The target is an LPD29 domain-containing protein from Pokkaliibacter, possibly a single domain of it, with the sequence: MNSLSPSTLSLMQNFHAEVRRLRDAAAYRHLHRSGSSDLYSSKLAAKNIRATLKHTFPAETFSVRMNGFIAITIRWESELSSNEVEACIAPFQMRAEQGNKSTPWQSVFGWVKTIALHREGCE

The starting design is a 69-residue minibinder: SREERLQRLARRFERAFERRFERLRRRYADNAELFDDDFYRFLYQFALKDLVDAFLDGDEEAIEEILNQ

Predicted structure:
Amino acid sequence: MNSLSPSTLSLMQNFHAEVRRLRDAAAYRHLHRSGSSDLYSSKLAAKNIRATLKHTFPAETFSVRMNGFIAITIRWESELSSNEVEACIAPFQMRAEQGNKSTPWQSVFGWVKTIALHREGCE
Amino acid sequence: SREERLQRLARRFERAFERRFERLRRRYADNAELFDDDFYRFLYQFALKDLVDAFLDGDEEAIEEILNQ
């Protein structure tokens, strides 16, 4: 039987406290919380990306499509810039260059390795 | 196809990861409640990214190392 080091225990307790805060946060009531079936599927992330885009840009129309189990493509035709779209959905993207930095956000609301943004018609 | 192969590797990975996670949970039994589904998803993200990166790089040695942990 082994004990967690004090630093590892603290990190785990902080992780769990943040997960509880996010699961209970009224600011995110428009988002779906993860359950037992959301382990490594981009489905939860896609669902919540759609909800985030609708909440943030209610006058816009987006196509959000899964491409395999780790990638999502977002398409729209309006004047809304790619930088604006990226800023609001960035929390869902796992950072490829910085190793396995996962957040309590992604454990609760889902994650995807790759998000491709395609602004059509105006470019 | 590459996508079919990645899915087969991901299924092997999932089974191996579940075994490793359960071993950790048992090793730290005094804190077993902290090894819940939320923490499982957190750690799984780390390990799955490594597998996908190795696959996209064509690094067959890294793939086998990850699957045989």

The site combines a target helix bearing M12, F15, H16, V19 and R23 with the N-terminal segment, the loops around L39 and F69, and the stretch from M94 to K113. The binder meets it with helix 1, helix 2 and the loop between them. Every structure and every effect on binding described here is a computed prediction, and none has been measured.

The first mutant, N31I/L48K, alters a binder loop residue that touches target L4 and a helix 2 leucine that lies against target F69 and W111. It is predicted to be a far worse binder than the starting design, which remains the running best. No reliable placement on the target emerges. Burying a charge between aromatic rings is a plausible cause, although the two mutations are not tested separately.

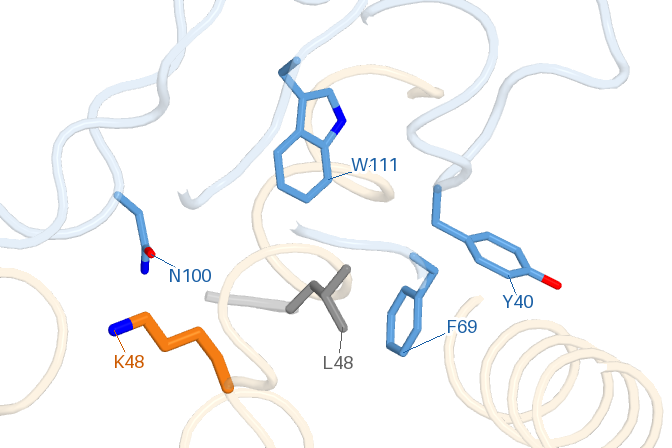
L48K is laid onto the earlier pose beside target Y40, F69 and W111, with the old side chain gray, the new one orange and target residues blue. Dashes in these pictures mark polar contacts in a single prediction; the discussion ignores those that don't recur across predictions.

D38S/Y40R changes two helix 2 residues: D38 touches target V19 and forms a salt bridge with R23, while binder Y40 rests on target L39. The pair is predicted to be strongly affinity-reducing, and the binding mode becomes uncertain. Removing an acid and adding a base may make this region too positive for target R23.

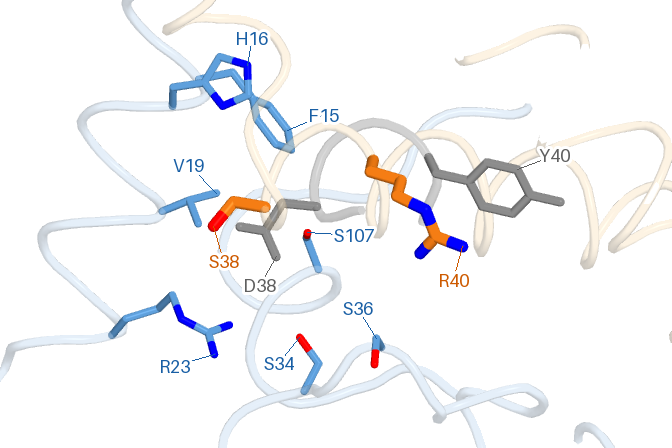
D38S/Y40R is shown with target H16, V19, R23 and S107.

F46L shrinks a helix 2 side chain that contacts target N100. The calculations indicate that it favors complex formation, and it becomes the running best. Leucine lies against target K101 and S102, suggesting that a smaller group fits this loop more easily. Elsewhere, binder E3 gains contacts with target G68 and F69, while binder D38 loses its backbone hydrogen bond to target S107.

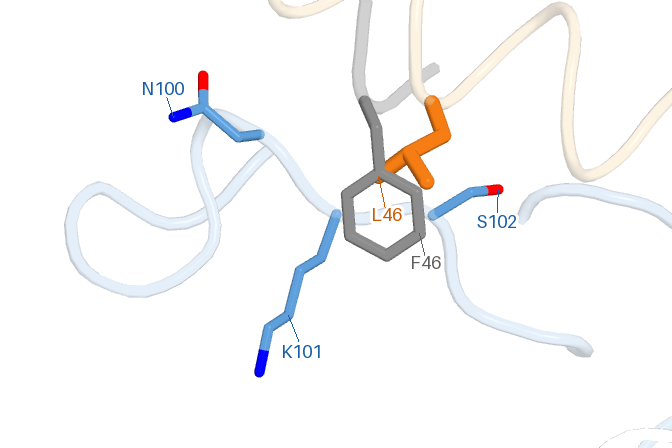
F46L is shown with target N100, K101 and S102.

D36E/D50R replaces a loop aspartate that grazes target H16 and a helix 2 aspartate with no consistent partner. Predicted binding is much poorer than that of the running best. The complex cannot be modelled with confidence, and the sparse original contacts do not explain why.

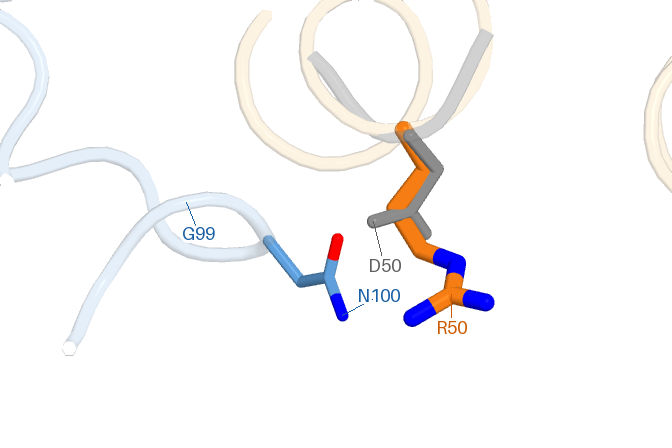
D50R is laid onto the earlier pose near target G99 and N100.

D53L replaces the helix 2 carboxylate that forms a salt bridge with target K113. The mutation is expected to reduce affinity sharply, and no dependable pose results. Leucine is similar to aspartate in shape but cannot pair with lysine, so the lost charge is the likely cause.

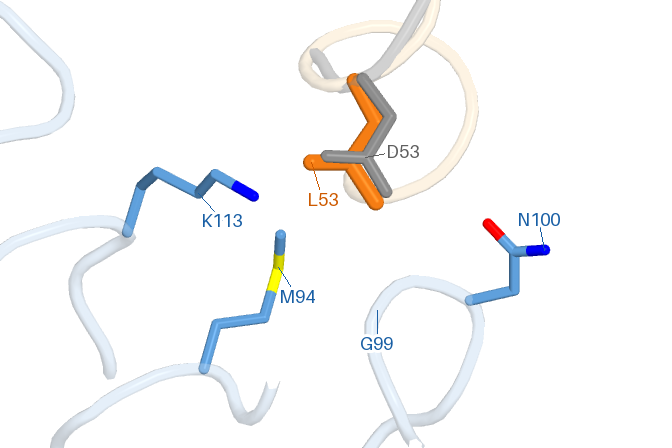
D53L is laid onto the earlier pose near target M94, N100 and K113.

A29V/F39M alters a loop alanine with no lasting contact in the running best and a helix 2 phenylalanine seated on target M12 and F15. In the calculations, the pair strongly disfavors complex formation. Valine finds no stable partner and methionine keeps the same neighbors, but the binder shifts, and its E3 leaves target G68 and F69. A rigid ring may set the orientation better than a flexible chain, though A29V could also contribute.

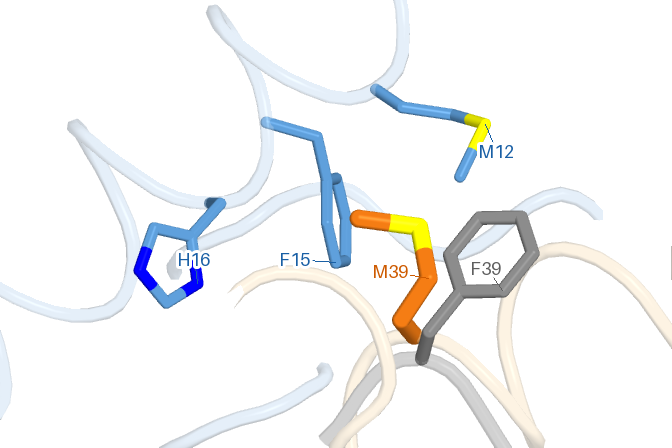
F39M is shown with target M12, F15 and H16.

D50R alone reverses the charge of the helix 2 aspartate that lacks a regular target contact. This mutant is predicted to bind about as well as the running best and is not kept. Arginine reaches target N100, and the binder loop adds hydrogen bonds to target S3 and L4, without evident benefit. The loss with D36E/D50R therefore probably arises from D36E or from the combination.

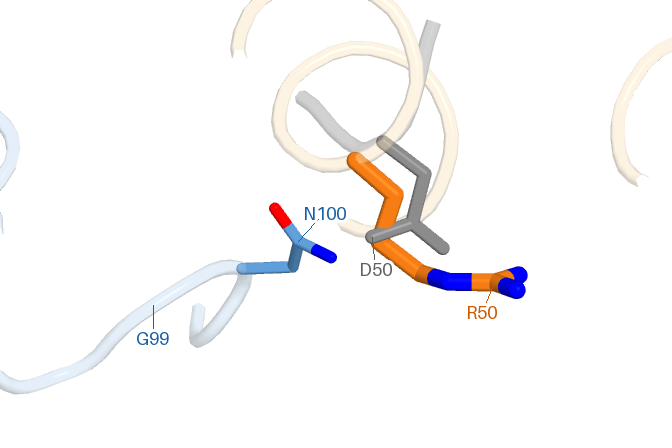
D50R is shown with target G99 and N100.

D36P puts proline at the loop position that only brushes target H16. It is computed to be strongly affinity-reducing, with no well-defined complex. Aspartate just ahead of a helix often caps it or stabilizes a turn, so D36 may matter by shaping the binder itself.

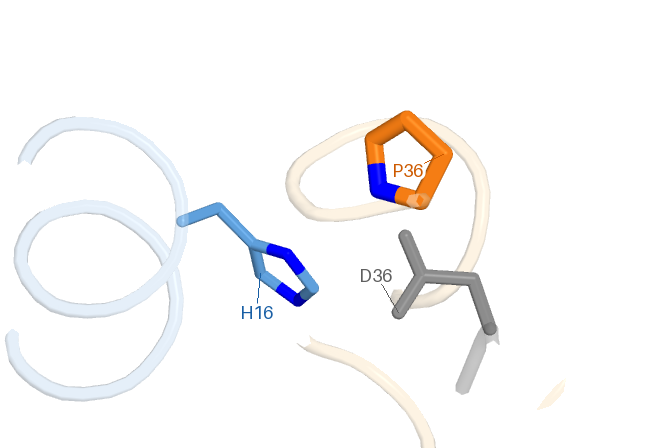
D36P is laid onto the earlier pose near target H16.

R41Q/K49L removes two positive charges from helix 2. R41 hydrogen-bonds to target S34 and the G35 backbone, close to the like-charged R23, while K49 lies on target M94 and W111 and hydrogen-bonds to K101 and Q106. The modelled complex is heavily disfavored. Glutamine only skims target L39 and S107, and leucine retains just M94. The lost hydrogen bonds and packing may outweigh any relief of repulsion, but neither mutation can be singled out.

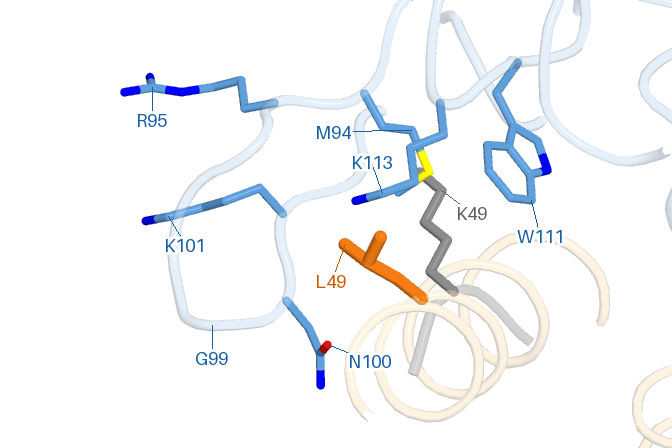
K49L is shown with target M94, K101, W111 and K113.

R27E reverses the charge of a helix 1 residue touching target N2. Predicted binding is about the same as for the running best, which is retained. Glutamate stays against N2 and hydrogen-bonds to it, suggesting that this uncharged edge of the site accepts either charge.

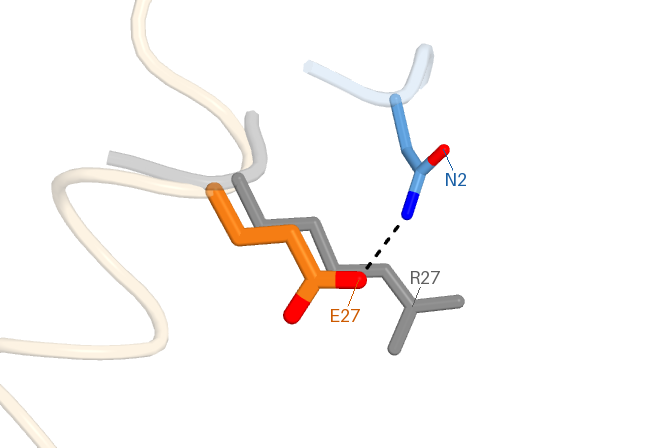
R27E is shown with target N2.

D36H/L46Q changes the loop aspartate near target H16 and the leucine against target K101 and S102. The expected effect is a large loss of affinity, and the binder has no trustworthy placement. Glutamine may fit poorly at position 46, but the result also agrees with a structural role for D36, since every mutant lacking it fares badly.

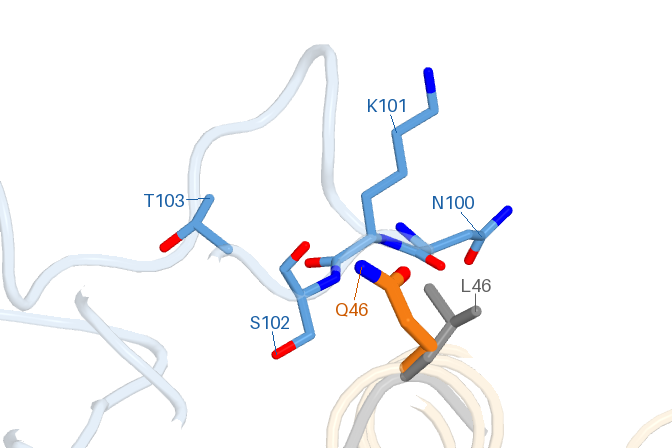
L46Q is laid onto the earlier pose near target N100, K101, S102 and T103.

L56W enlarges a helix 2 residue that contacts target I70 and K113. The calculations find it roughly neutral toward complex formation, and it is not carried forward. Tryptophan keeps the same partners, while contact with target N2 passes from binder R27 and Y28 to A29 and D30. Position 56 seems to have room for bulk but little use for it.

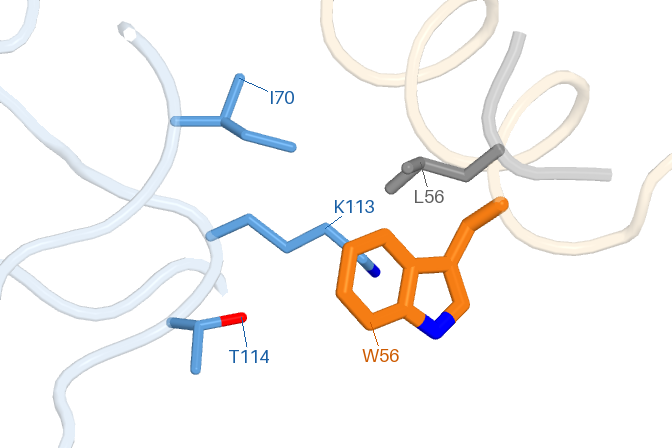
L56W is shown with target I70, K113 and T114.

L46T/V52I modifies the leucine beside target K101 and S102 and a helix 2 valine on target I70. The mutant is predicted to be a better binder than the running best and replaces it. Threonine keeps the contact with target K101 and hydrogen-bonds to the S102 backbone, while isoleucine spans target I70 and W111. A small hydroxyl-bearing residue plausibly suits the exposed backbone, and an extra carbon the hydrophobic patch, but their shares of the gain are unknown.

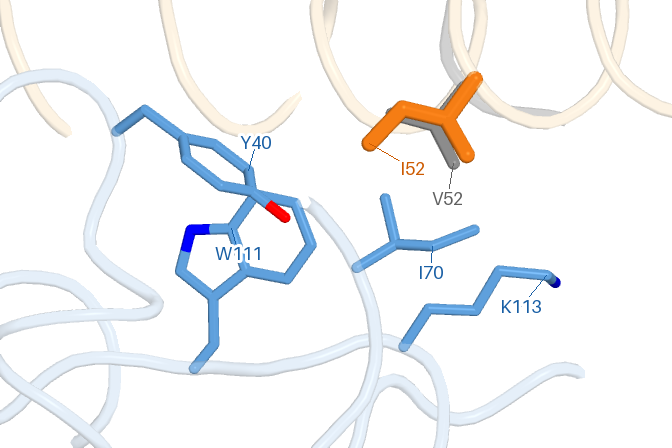
V52I is shown with target Y40, I70, W111 and K113.

K49N replaces the lysine that now touches target M94, N100 and W111 and hydrogen-bonds to N100 and Q106. It is predicted to be affinity-enhancing and joins the running best. Asparagine stays against target M94 and W111 and forms a hydrogen bond with K113, while binder D38 and R41 gain hydrogen bonds to target S107. A neutral amide probably suits the neighborhood of K113 better than another positive charge.

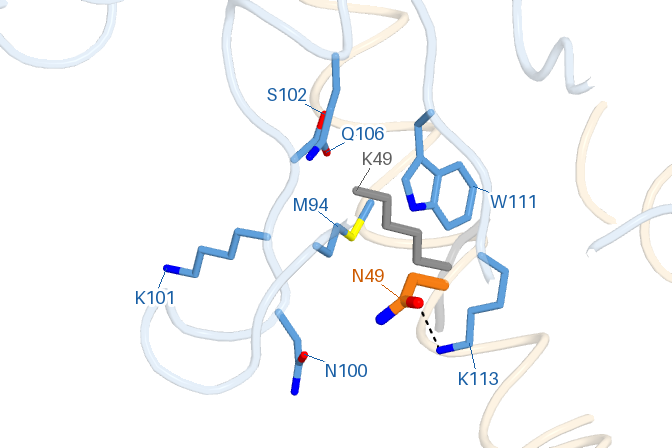
K49N is shown with target M94, N100, Q106, W111 and K113.

N49W exchanges that amide, set among target M94, W111 and K113, for a large aromatic ring. By calculation, this strongly disfavors complex formation. Tryptophan touches the same residues and N100 as well, but loses the hydrogen bond to K113. Binder E3 and R41 also lose packing on target F69 and S107, respectively, so the bulk may disturb the wider fit.

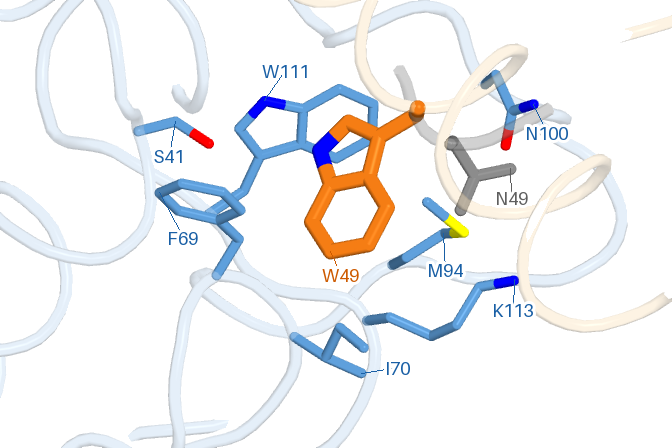
N49W is shown with target M94, N100, W111 and K113.

N49I/L56F replaces the same asparagine together with a leucine that now scarcely reaches target I70. The mutant is predicted to be a worse binder than the running best. Phenylalanine settles on target I70, but isoleucine keeps only M94, and binder Q45 loses its hydrogen bond to the target Q106 backbone. Since position 56 tolerates tryptophan in an earlier background, N49I is the likelier cause, although it is not isolated.

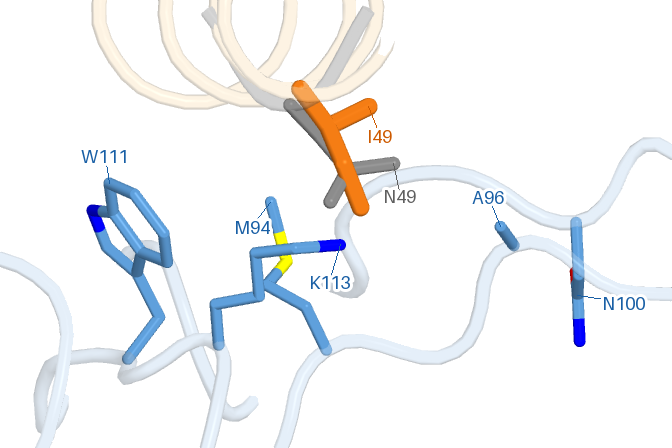
N49I is shown with target M94, W111 and K113.

N49P substitutes proline for the asparagine bonded to target K113. The prediction classes it as strongly affinity-reducing. Proline contacts target M94, N100 and W111 but not K113, and binder Q45 again loses its bond to target Q106. Besides lacking a polar group, proline probably distorts helix 2.

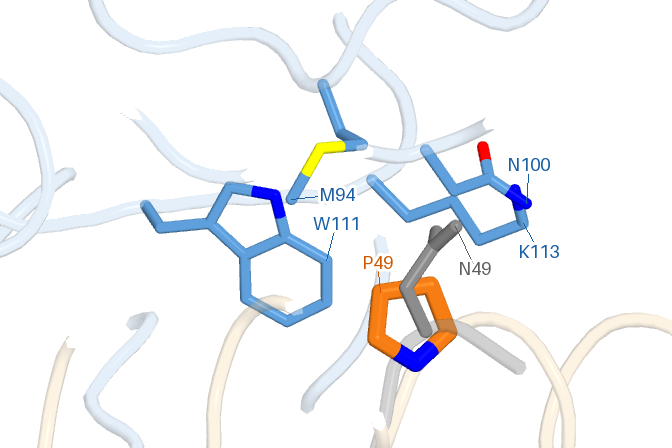
N49P is shown with target M94, N100, W111 and K113.

The best design overall carries F46T/K49N/I52 in place of the starting residues, the isoleucine coming from V52I, and is predicted to bind far better than the start, with a confidently modelled interface: SREERLQRLARRFERAFERRFERLRRRYADNAELFDDDFYRFLYQTALNDLIDAFLDGDEEAIEEILNQ

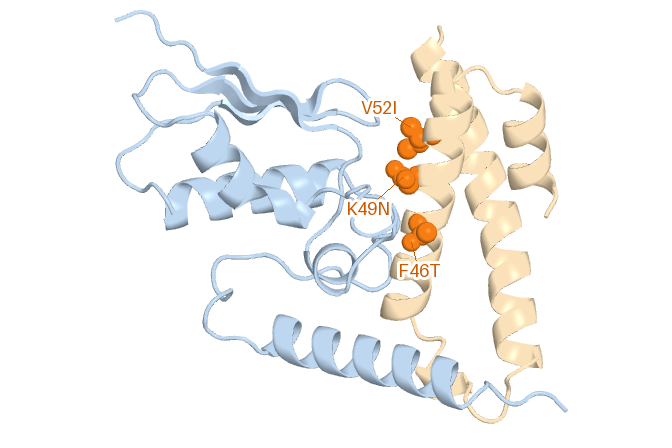
The whole final complex is shown with the target pale blue, the binder pale orange and the side chains changed by F46T/K49N/V52I as orange spheres.

The predictions favor a binder whose helix 2 carries most of the interface, with hydrophobic packing bordered by specific polar contacts. In the best design, binder F39 and F42 cover target F15, binder L48 lies on target Y40 and W111, and binder I52 meets target I70, while helix 1 surrounds target F69. The favored polar residues are acids at binder positions 38 and 53, facing target R23 and K113, arginine at 41 to reach the target backbone at G35 and S107, a compact residue such as threonine at 46, and asparagine at 49. Single mutations support the preferences at 49 and 53 and for a residue smaller than phenylalanine at 46. The case for threonine itself, and for positions 38, 39, 41, 48 and 52, rests on paired mutations.

The predictions argue against trading the polar contacts at binder positions 49 and 53 for hydrophobic side chains and, less certainly, against a charge at 48 or methionine at 39. They also favor keeping binder D36, although it makes little contact with the target. Binder positions 27, 50 and 56 tolerate the single mutations tried, but the new contacts that result bring no predicted gain.